# Reading a nanobody interface through its mutations

Our target is a DUF4440 domain-containing protein from an Acidobacteriota bacterium. The site is a largely hydrophobic stretch of strands and neighbouring loops, with a few charged residues.

Target sequence: MASLSEHLLELEKKLLDPPLRRTPEMLAPMLADNFVEFGSSGRKYDKKQVLYQLSRQLPAQLTIEEFRVVELALDAALVTYRARAESADRKGEKYSLRSSIWIQHTGQWQMMFHPGTLVAENRPVKKSAFPFTNKPEGA

Starting nanobody: QVQLQESGGGLVQAGGSLRLSCAASGNISEGTLLGWYRQAPGKEREFVAGILLDITFLADSVKGRFTISRDNAKNTVYLQMNSLKPEDTAVYYCAAIDLIEVEAYWGQGTQVTVSS

Predicted complex (target, then binder):
Amino acid sequence: MASLSEHLLELEKKLLDPPLRRTPEMLAPMLADNFVEFGSSGRKYDKKQVLYQLSRQLPAQLTIEEFRVVELALDAALVTYRARAESADRKGEKYSLRSSIWIQHTGQWQMMFHPGTLVAENRPVKKSAFPFTNKPEGA
Amino acid sequence: QVQLQESGGGLVQAGGSLRLSCAASGNISEGTLLGWYRQAPGKEREFVAGILLDITFLADSVKGRFTISRDNAKNTVYLQMNSLKPEDTAVYYCAAIDLIEVEAYWGQGTQVTVSS
Repeated sequence: MASLSEHLLELEKKLLDPPLRRTPEMLAPMLADNFVEFGSSGRKYDKKQVLYQLSRQLPAQLTIEEFRVVELALDAALVTYRARAESADRKGEKYSLRSSIWIQHTGQWQMMFHPGTLVAENRPVKKSAFPFTNKPEGA
Repeated sequence: QVQLQESGGGLVQAGGSLRLSCAASGNISEGTLLGWYRQAPGKEREFVAGILLDITFLADSVKGRFTISRDNAKNTVYLQMNSLKPEDTAVYYCAAIDLIEVEAYWGQGTQVTVSS
């Protein structure tokens, strides 16, 4: 049986998958009804608005690195990861730090919060004192 | 930069109540999970409660006994702890987890001791 971390990683990859983003009916079950995303200007977007925007955007190719899960409760988790973007100009790779909050309803994990960050090219990876589970996670 | 100051800890008998406060200095973005972690002797730090926007999260071990609330005007988060048990004995840390910048800020901790 897959761990919670493996399961949430699979779900995060689906949200980045271009064919699935073009079919919002396939993604809708992955978002909670009270889902919120923050835009770069501080605006808030609800589930309907985000699904609409996903169907209209050409997603960048991103690789997920340093994936971590902090369990907040049996039915709630905080996810963090480093997203690596493929550089077209050969000046190196671009990175962003991402986070999300996932909640479980009736056996299904759904994303409840996403800070839609417009992260600059490369942000230093900070070794903040993030609250992790009491078990080490792999790098 | 965010600085956090806890208050309200102390000694209480089992079944009693305490209210913890955490005052935050600086601007707390709306994408910040404000909350509480605790660490008992010999154990790792564990999540207790948090609030993001208007949504609250409670660890299963405290559901029904603890509530978390926020006063945005005072930039302060509160943890109301009722029906305290000896197992609740720990140092309680206020935390501000900035989900946009992926950073965490911690208070100094306040001791809660529940006598049997």

All structures and binding outcomes here are computed; none comes from an experiment. Numbering runs sequentially along each chain, without an antibody scheme. Mutations are always in the binder, and the residues they touch are the target's. Each mutant is compared with the parent sequence, the best design so far.

## Mutant 1

Binder L53 rests against target F38 and F113. Does L to A at position 53 weaken or strengthen binding?

Prediction: Neither; it's about steady, and the parent sequence stays. Alanine makes no lasting contact, suggesting that leucine's packing is dispensable here.

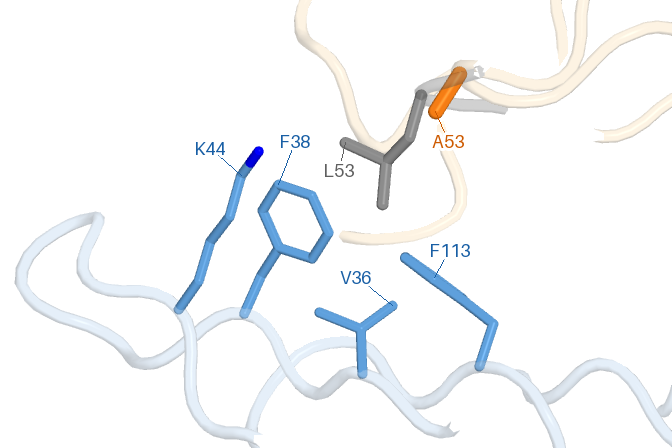
L to A at position 53, old side chain gray and new orange, with target V36, F38, K44 and F113 in blue. These views use one predicted model apiece and draw its polar contacts as dashes; the description keeps to bonds found in a majority of the models.

## Mutant 2

Binder E30 touches target F38 and pairs with K44, while binder L52, F57 and L99 cover the patch around target I101 and F113. Is binding preserved with E to Y at position 30, L to G at 52, F to Y at 57 and L to H at 99?

Prediction: No, it's greatly reduced. No reliable pose emerges, and we cannot blame any one mutation.

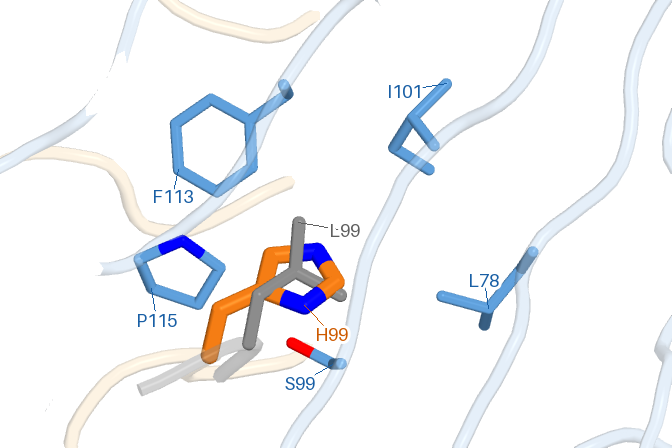
L to H at position 99, overlaid on the parent's pose, near target L78, S99, I101 and F113.

## Mutant 3

Binder G31 grazes target F38 and F113; binder F57 meets A76, I101 and M112. What's the verdict on G to I at position 31 with F to V at 57?

Prediction: Neutral, so neither is kept. Isoleucine packs against both rings, but valine retains only A76, and the salt bridge to target K44 disappears. Gains and losses may cancel.

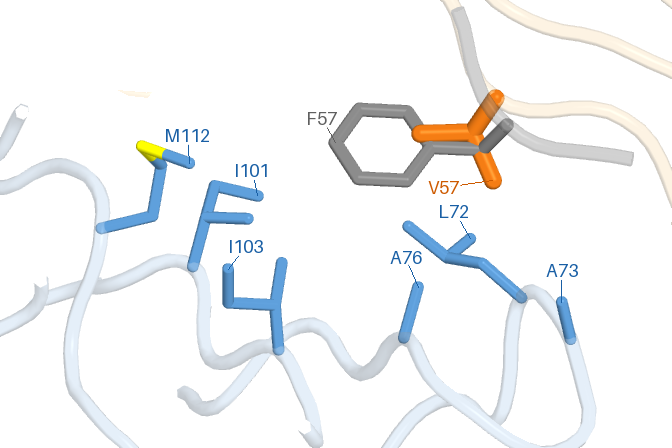
F to V at position 57, near target A76, I101 and M112.

## Mutant 4

Binder I55 and F57 both touch target M112. With I to R at position 55 and F to I at 57, is binding increased, decreased or unchanged?

Prediction: Increased, and both enter the parent sequence. Arginine keeps M112 and hydrogen-bonds to the backbone of target N34, while isoleucine meets L72 and A76. Binder D60 also bonds to the backbone of target L74. These bonds may help, but neither mutation earns sole credit.

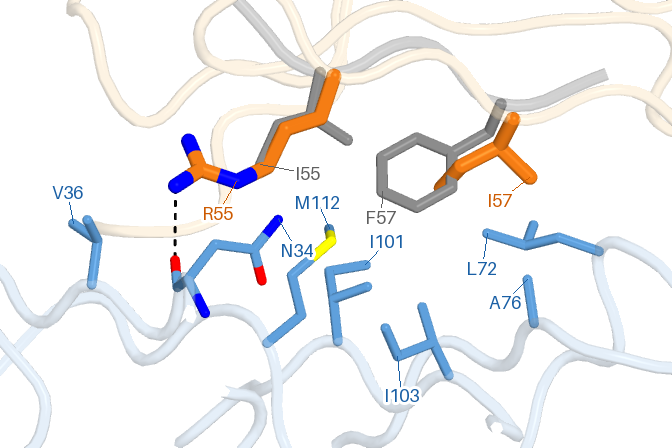
I to R at position 55 and F to I at 57, near target N34, L72, A76 and M112.

## Mutant 5

Binder L52 leans on target F113, and I57 on L72 and A76. Does L to N at position 52 with I to F at 57 weaken or strengthen binding?

Prediction: Weakens it sharply, leaving the pose uncertain. Phenylalanine has already been tolerated at 57, so suspicion falls on polar asparagine facing an aromatic ring.

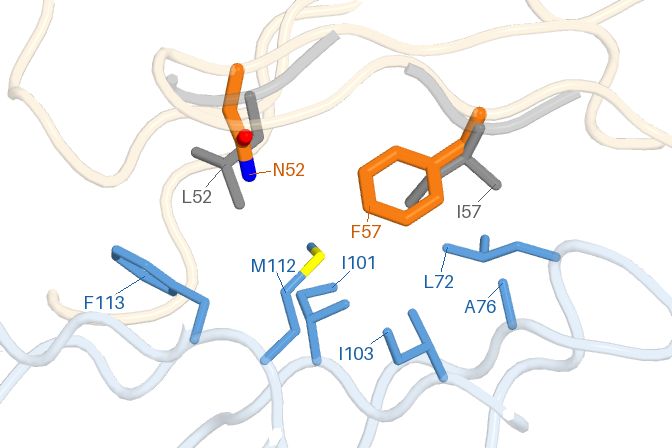
L to N at position 52 and I to F at 57, overlaid on the parent's pose, near target L72, A76 and F113.

## Mutant 6

Binder I100 lies against target F38 and P115. Is binding preserved with I to A at position 100?

Prediction: Yes, essentially, though the parent sequence stays. Alanine only brushes target S99 and P115, so bulk here seems optional.

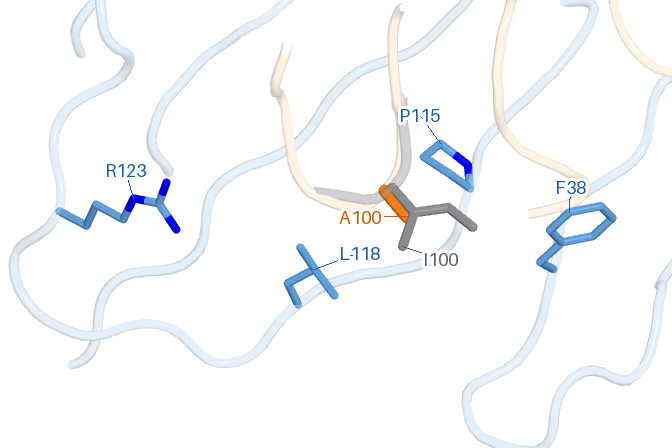
I to A at position 100, near target F38 and P115.

## Mutant 7

Binder L53 and I100 share target F38; binder I97 and V102 share F130. What's the verdict on L to F at position 53, I to L at 97, I to F at 100 and V to R at 102?

Prediction: Very unfavourable, with no dependable pose. Added bulk or a charge on hydrophobic surface could be responsible.

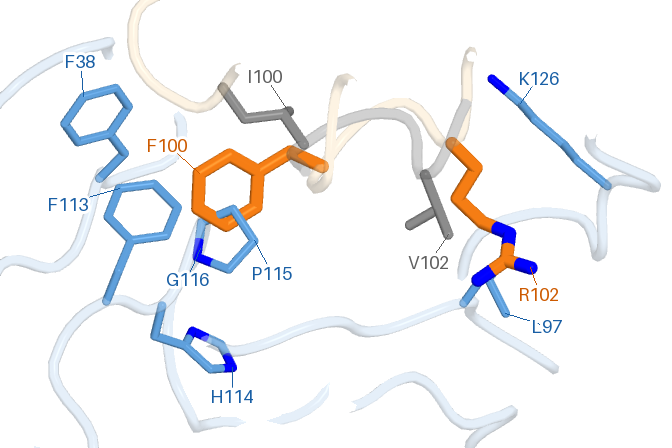
I to F at position 100 and V to R at 102, overlaid on the parent's pose, near target F38, L97 and P115.

## Mutant 8

Binder L53 now contacts target V36, F38 and F113. How would you classify binding after L to N at position 53: increased, decreased or unchanged?

Prediction: Decreased. Asparagine merely skims V36 and F38. Since alanine is tolerated in the starting design, the cost probably comes from placing an amide against nonpolar surface.

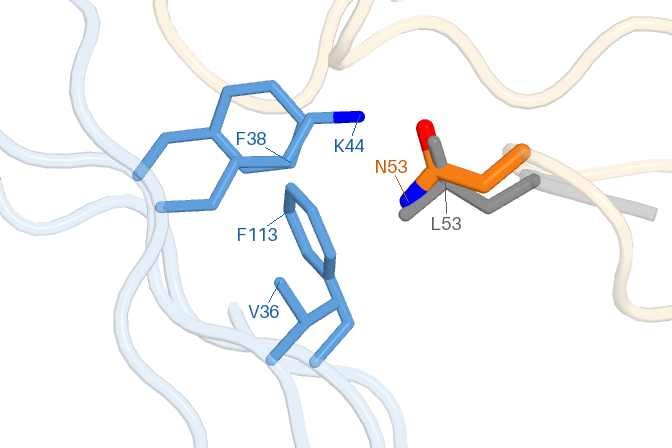
L to N at position 53, near target V36, F38 and F113.

## Mutant 9

Binder A104 touches target F130. Does A to V at position 104 weaken or strengthen binding?

Prediction: Strengthens, and valine joins the parent sequence. It reaches target A129 as well as F130, its two extra methyl groups probably burying more surface.

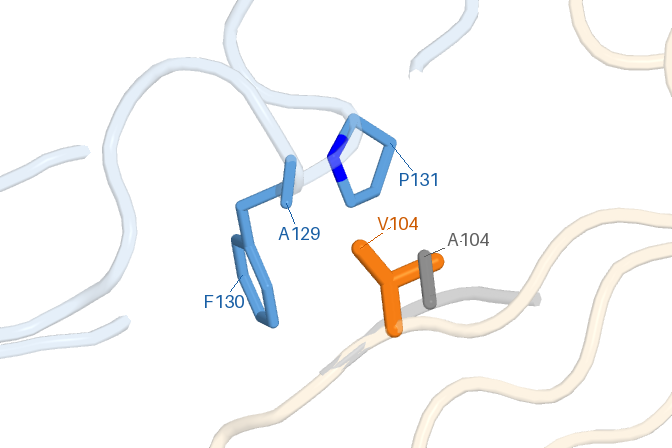
A to V at position 104, near target A129, F130 and P131.

## Mutant 10

Binder L33 grazes target L72 and I101, while L52 meets F113, I57 meets L72 and A76, and I97 meets F130. Is binding preserved with L to I at position 33, L to F at 52, I to F at 57 and I to W at 97?

Prediction: No, it's much reduced. Packing spreads across target I101 and L78, but the hydrogen bond to target N34 and a salt bridge to D75 vanish. Three added aromatics may crowd the interface.

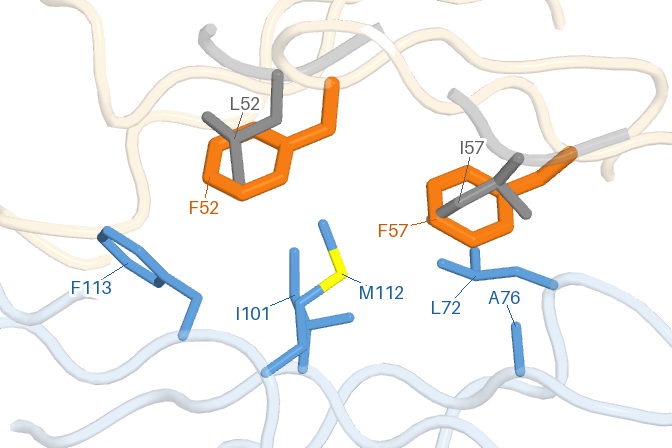
L to F at position 52 and I to F at 57, near target L72, A76, I101 and F113.

## Mutant 11

Binder L52 and I97 still rest on target F113 and F130, respectively. What's the verdict on L to F at position 52 with I to L at 97?

Prediction: Unfavourable, with weaker binding. Both contacts persist and phenylalanine adds target I101, so the contacts do not explain the decline.

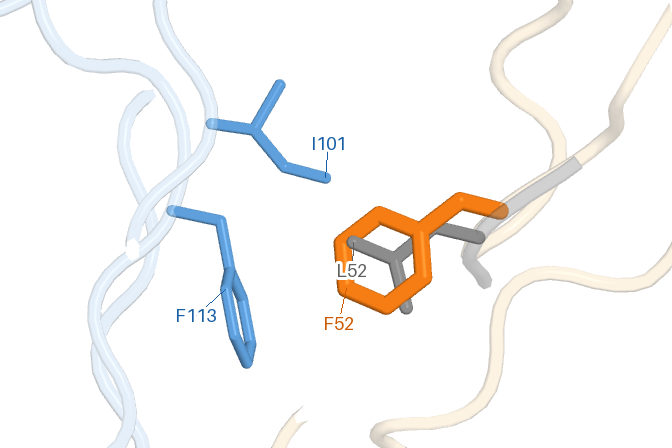
L to F at position 52, near target I101 and F113.

## Mutant 12

Binder L53 touches target F38; L99 touches I101 and F113 and makes a backbone hydrogen bond to target S99. Binder L58 and E103 skim A73 and F130, respectively. Is binding increased, decreased or unchanged by L to F at position 53, L to Y at 58, L to V at 99 and E to S at 103?

Prediction: Greatly decreased, without a trustworthy pose. Shortening binder L99 is one plausible cause among four.

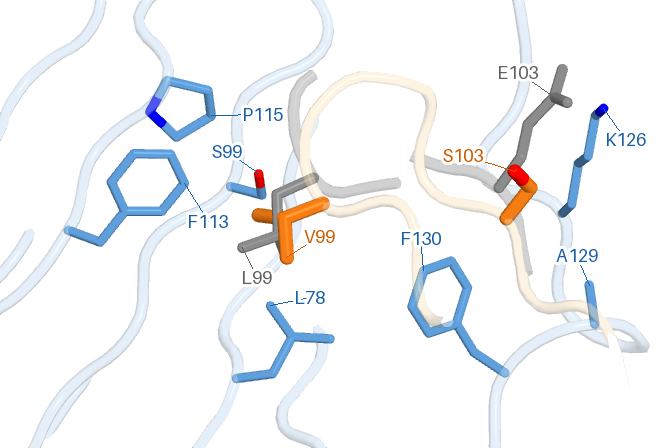
L to V at position 99 and E to S at 103, near target S99, F113 and F130.

## Mutant 13

Binder L33 lightly touches target L72 and I101, and L52 sits on F113. Does L to K at position 33 with L to M at 52 weaken or strengthen binding?

Prediction: Weakens it severely, and the pose is unresolved. Lysine's charge may be costly beside these hydrophobic residues, though methionine could contribute.

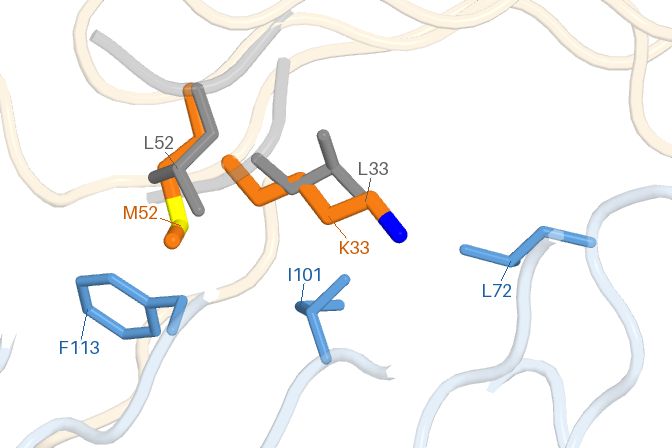
L to K at position 33 and L to M at 52, overlaid on the parent's pose, near target L72, I101 and F113.

## Mutant 14

Binder L52 has one packing partner, target F113. Is binding preserved with L to F at position 52 alone?

Prediction: No, it's reduced. The ring reaches target I101, M112 and F113, yet apparently fits this parent sequence less well. More contact need not mean a better fit.

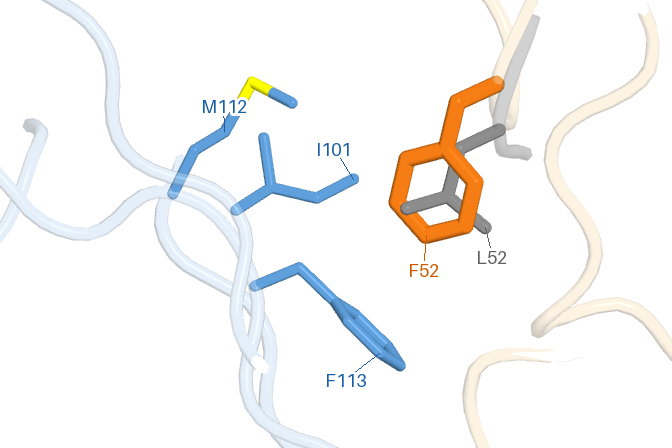
L to F at position 52, near target I101, M112 and F113.

## Mutant 15

Binder V104 covers target A129 and F130. What's the verdict on V to I at position 104?

Prediction: Neutral, so valine stays. Isoleucine has the same partners, and its extra carbon seems to add little.

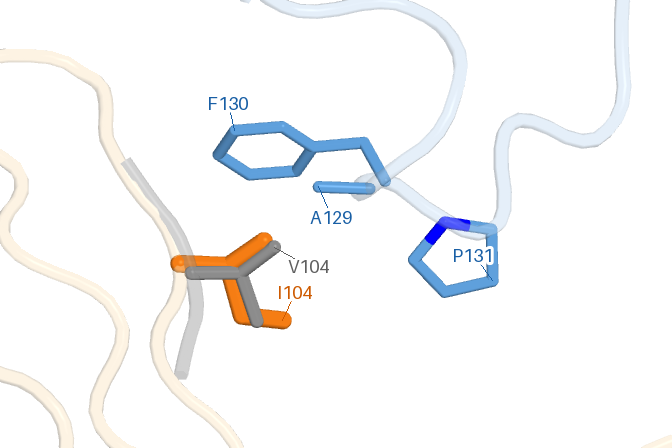
V to I at position 104, near target A129, F130 and P131.

## Mutant 16

Binder E103 brushes target F130, which V104 contacts more fully. Is binding increased, decreased or unchanged by E to L at position 103 with V to T at 104?

Prediction: Sharply decreased. Threonine shifts to target P131, which leucine only grazes, and binder I97 loses F130. Threonine's hydroxyl may unsettle this nonpolar cluster, but its effect is not isolated.

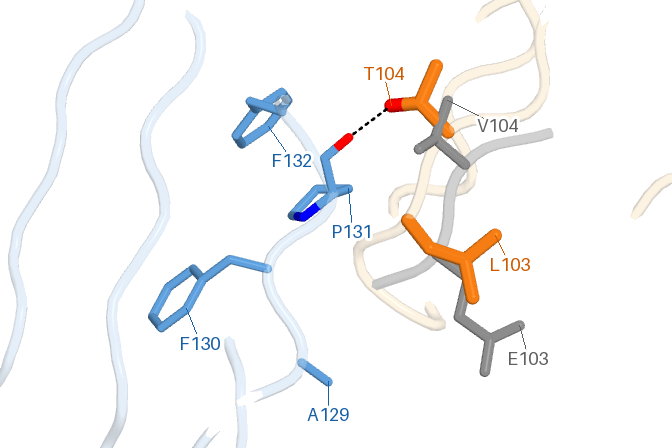
E to L at position 103 and V to T at 104, near target F130 and P131.

## Mutant 17

Binder L52 meets target F113, I57 meets L72 and A76, and I97 meets F130; binder D54 has no lasting partner. Do L to F at position 52, D to G at 54, I to F at 57 and I to L at 97 weaken or strengthen binding?

Prediction: They strengthen it, and all four are kept. Binder F52 covers target I101 and F113, F57 retains L72 and A76, and L97 meets F132. The bonds to target N34 and D75 are lost.

Only positions 54 and 57 differ from mutant 11, so one or both reverse its outcome. Glycine makes no steady contact, but its flexibility might let the loop accommodate the rings.

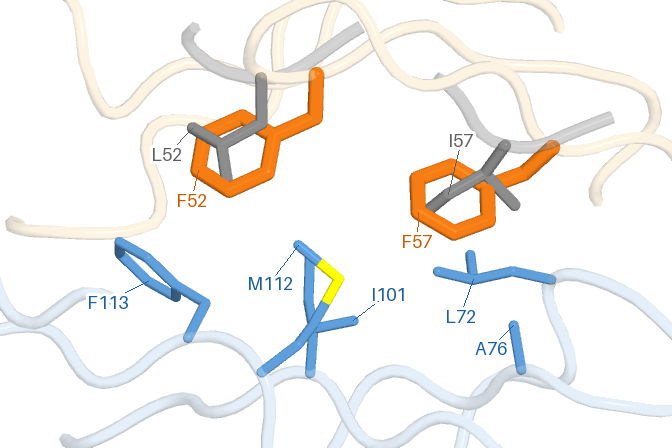
L to F at position 52 and I to F at 57, near target L72, A76, I101 and F113.

## What does this target want?

Mutant 17 is the best design overall, with a confidently modelled interface and far better predicted binding than the start. It carries F52, G54, R55, L97 and V104, with the original F57 restored.

Final sequence: QVQLQESGGGLVQAGGSLRLSCAASGNISEGTLLGWYRQAPGKEREFVAGIFLGRTFLADSVKGRFTISRDNAKNTVYLQMNSLKPEDTAVYYCAALDLIEVEVYWGQGTQVTVSS

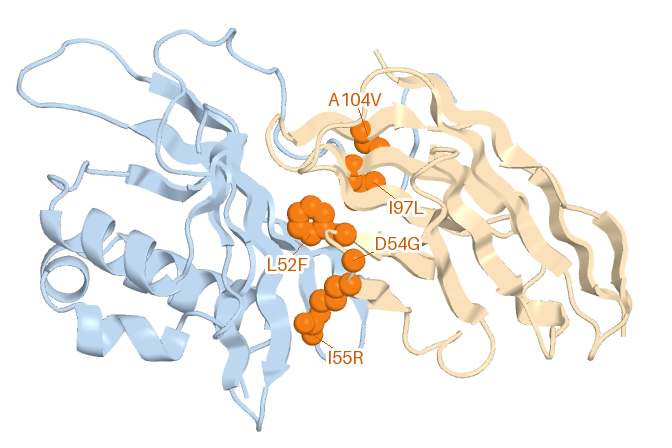
The final complex, target pale blue and binder pale orange, with side chains that differ from the start as orange spheres.

The predictions favour a hydrophobic centre: binder F52 and L99 over target I101 and F113, and binder F57 against L72 and A76. Binder L97, V102 and V104 gather around target F132, and valine or isoleucine suits position 104. Charged residues find partners, binder E30 with target K44 and binder E101 with R123, while binder R55 lies along I103 and M112.

Positions 53 and 100 each appear to tolerate alanine. The predictions discourage asparagine at 53 and, less certainly, polar or charged replacements at 33, 52, 99, 102 and 104. They also discourage adding aromatic bulk for its own sake: phenylalanine at 52 is favoured only in the combination that includes glycine at 54.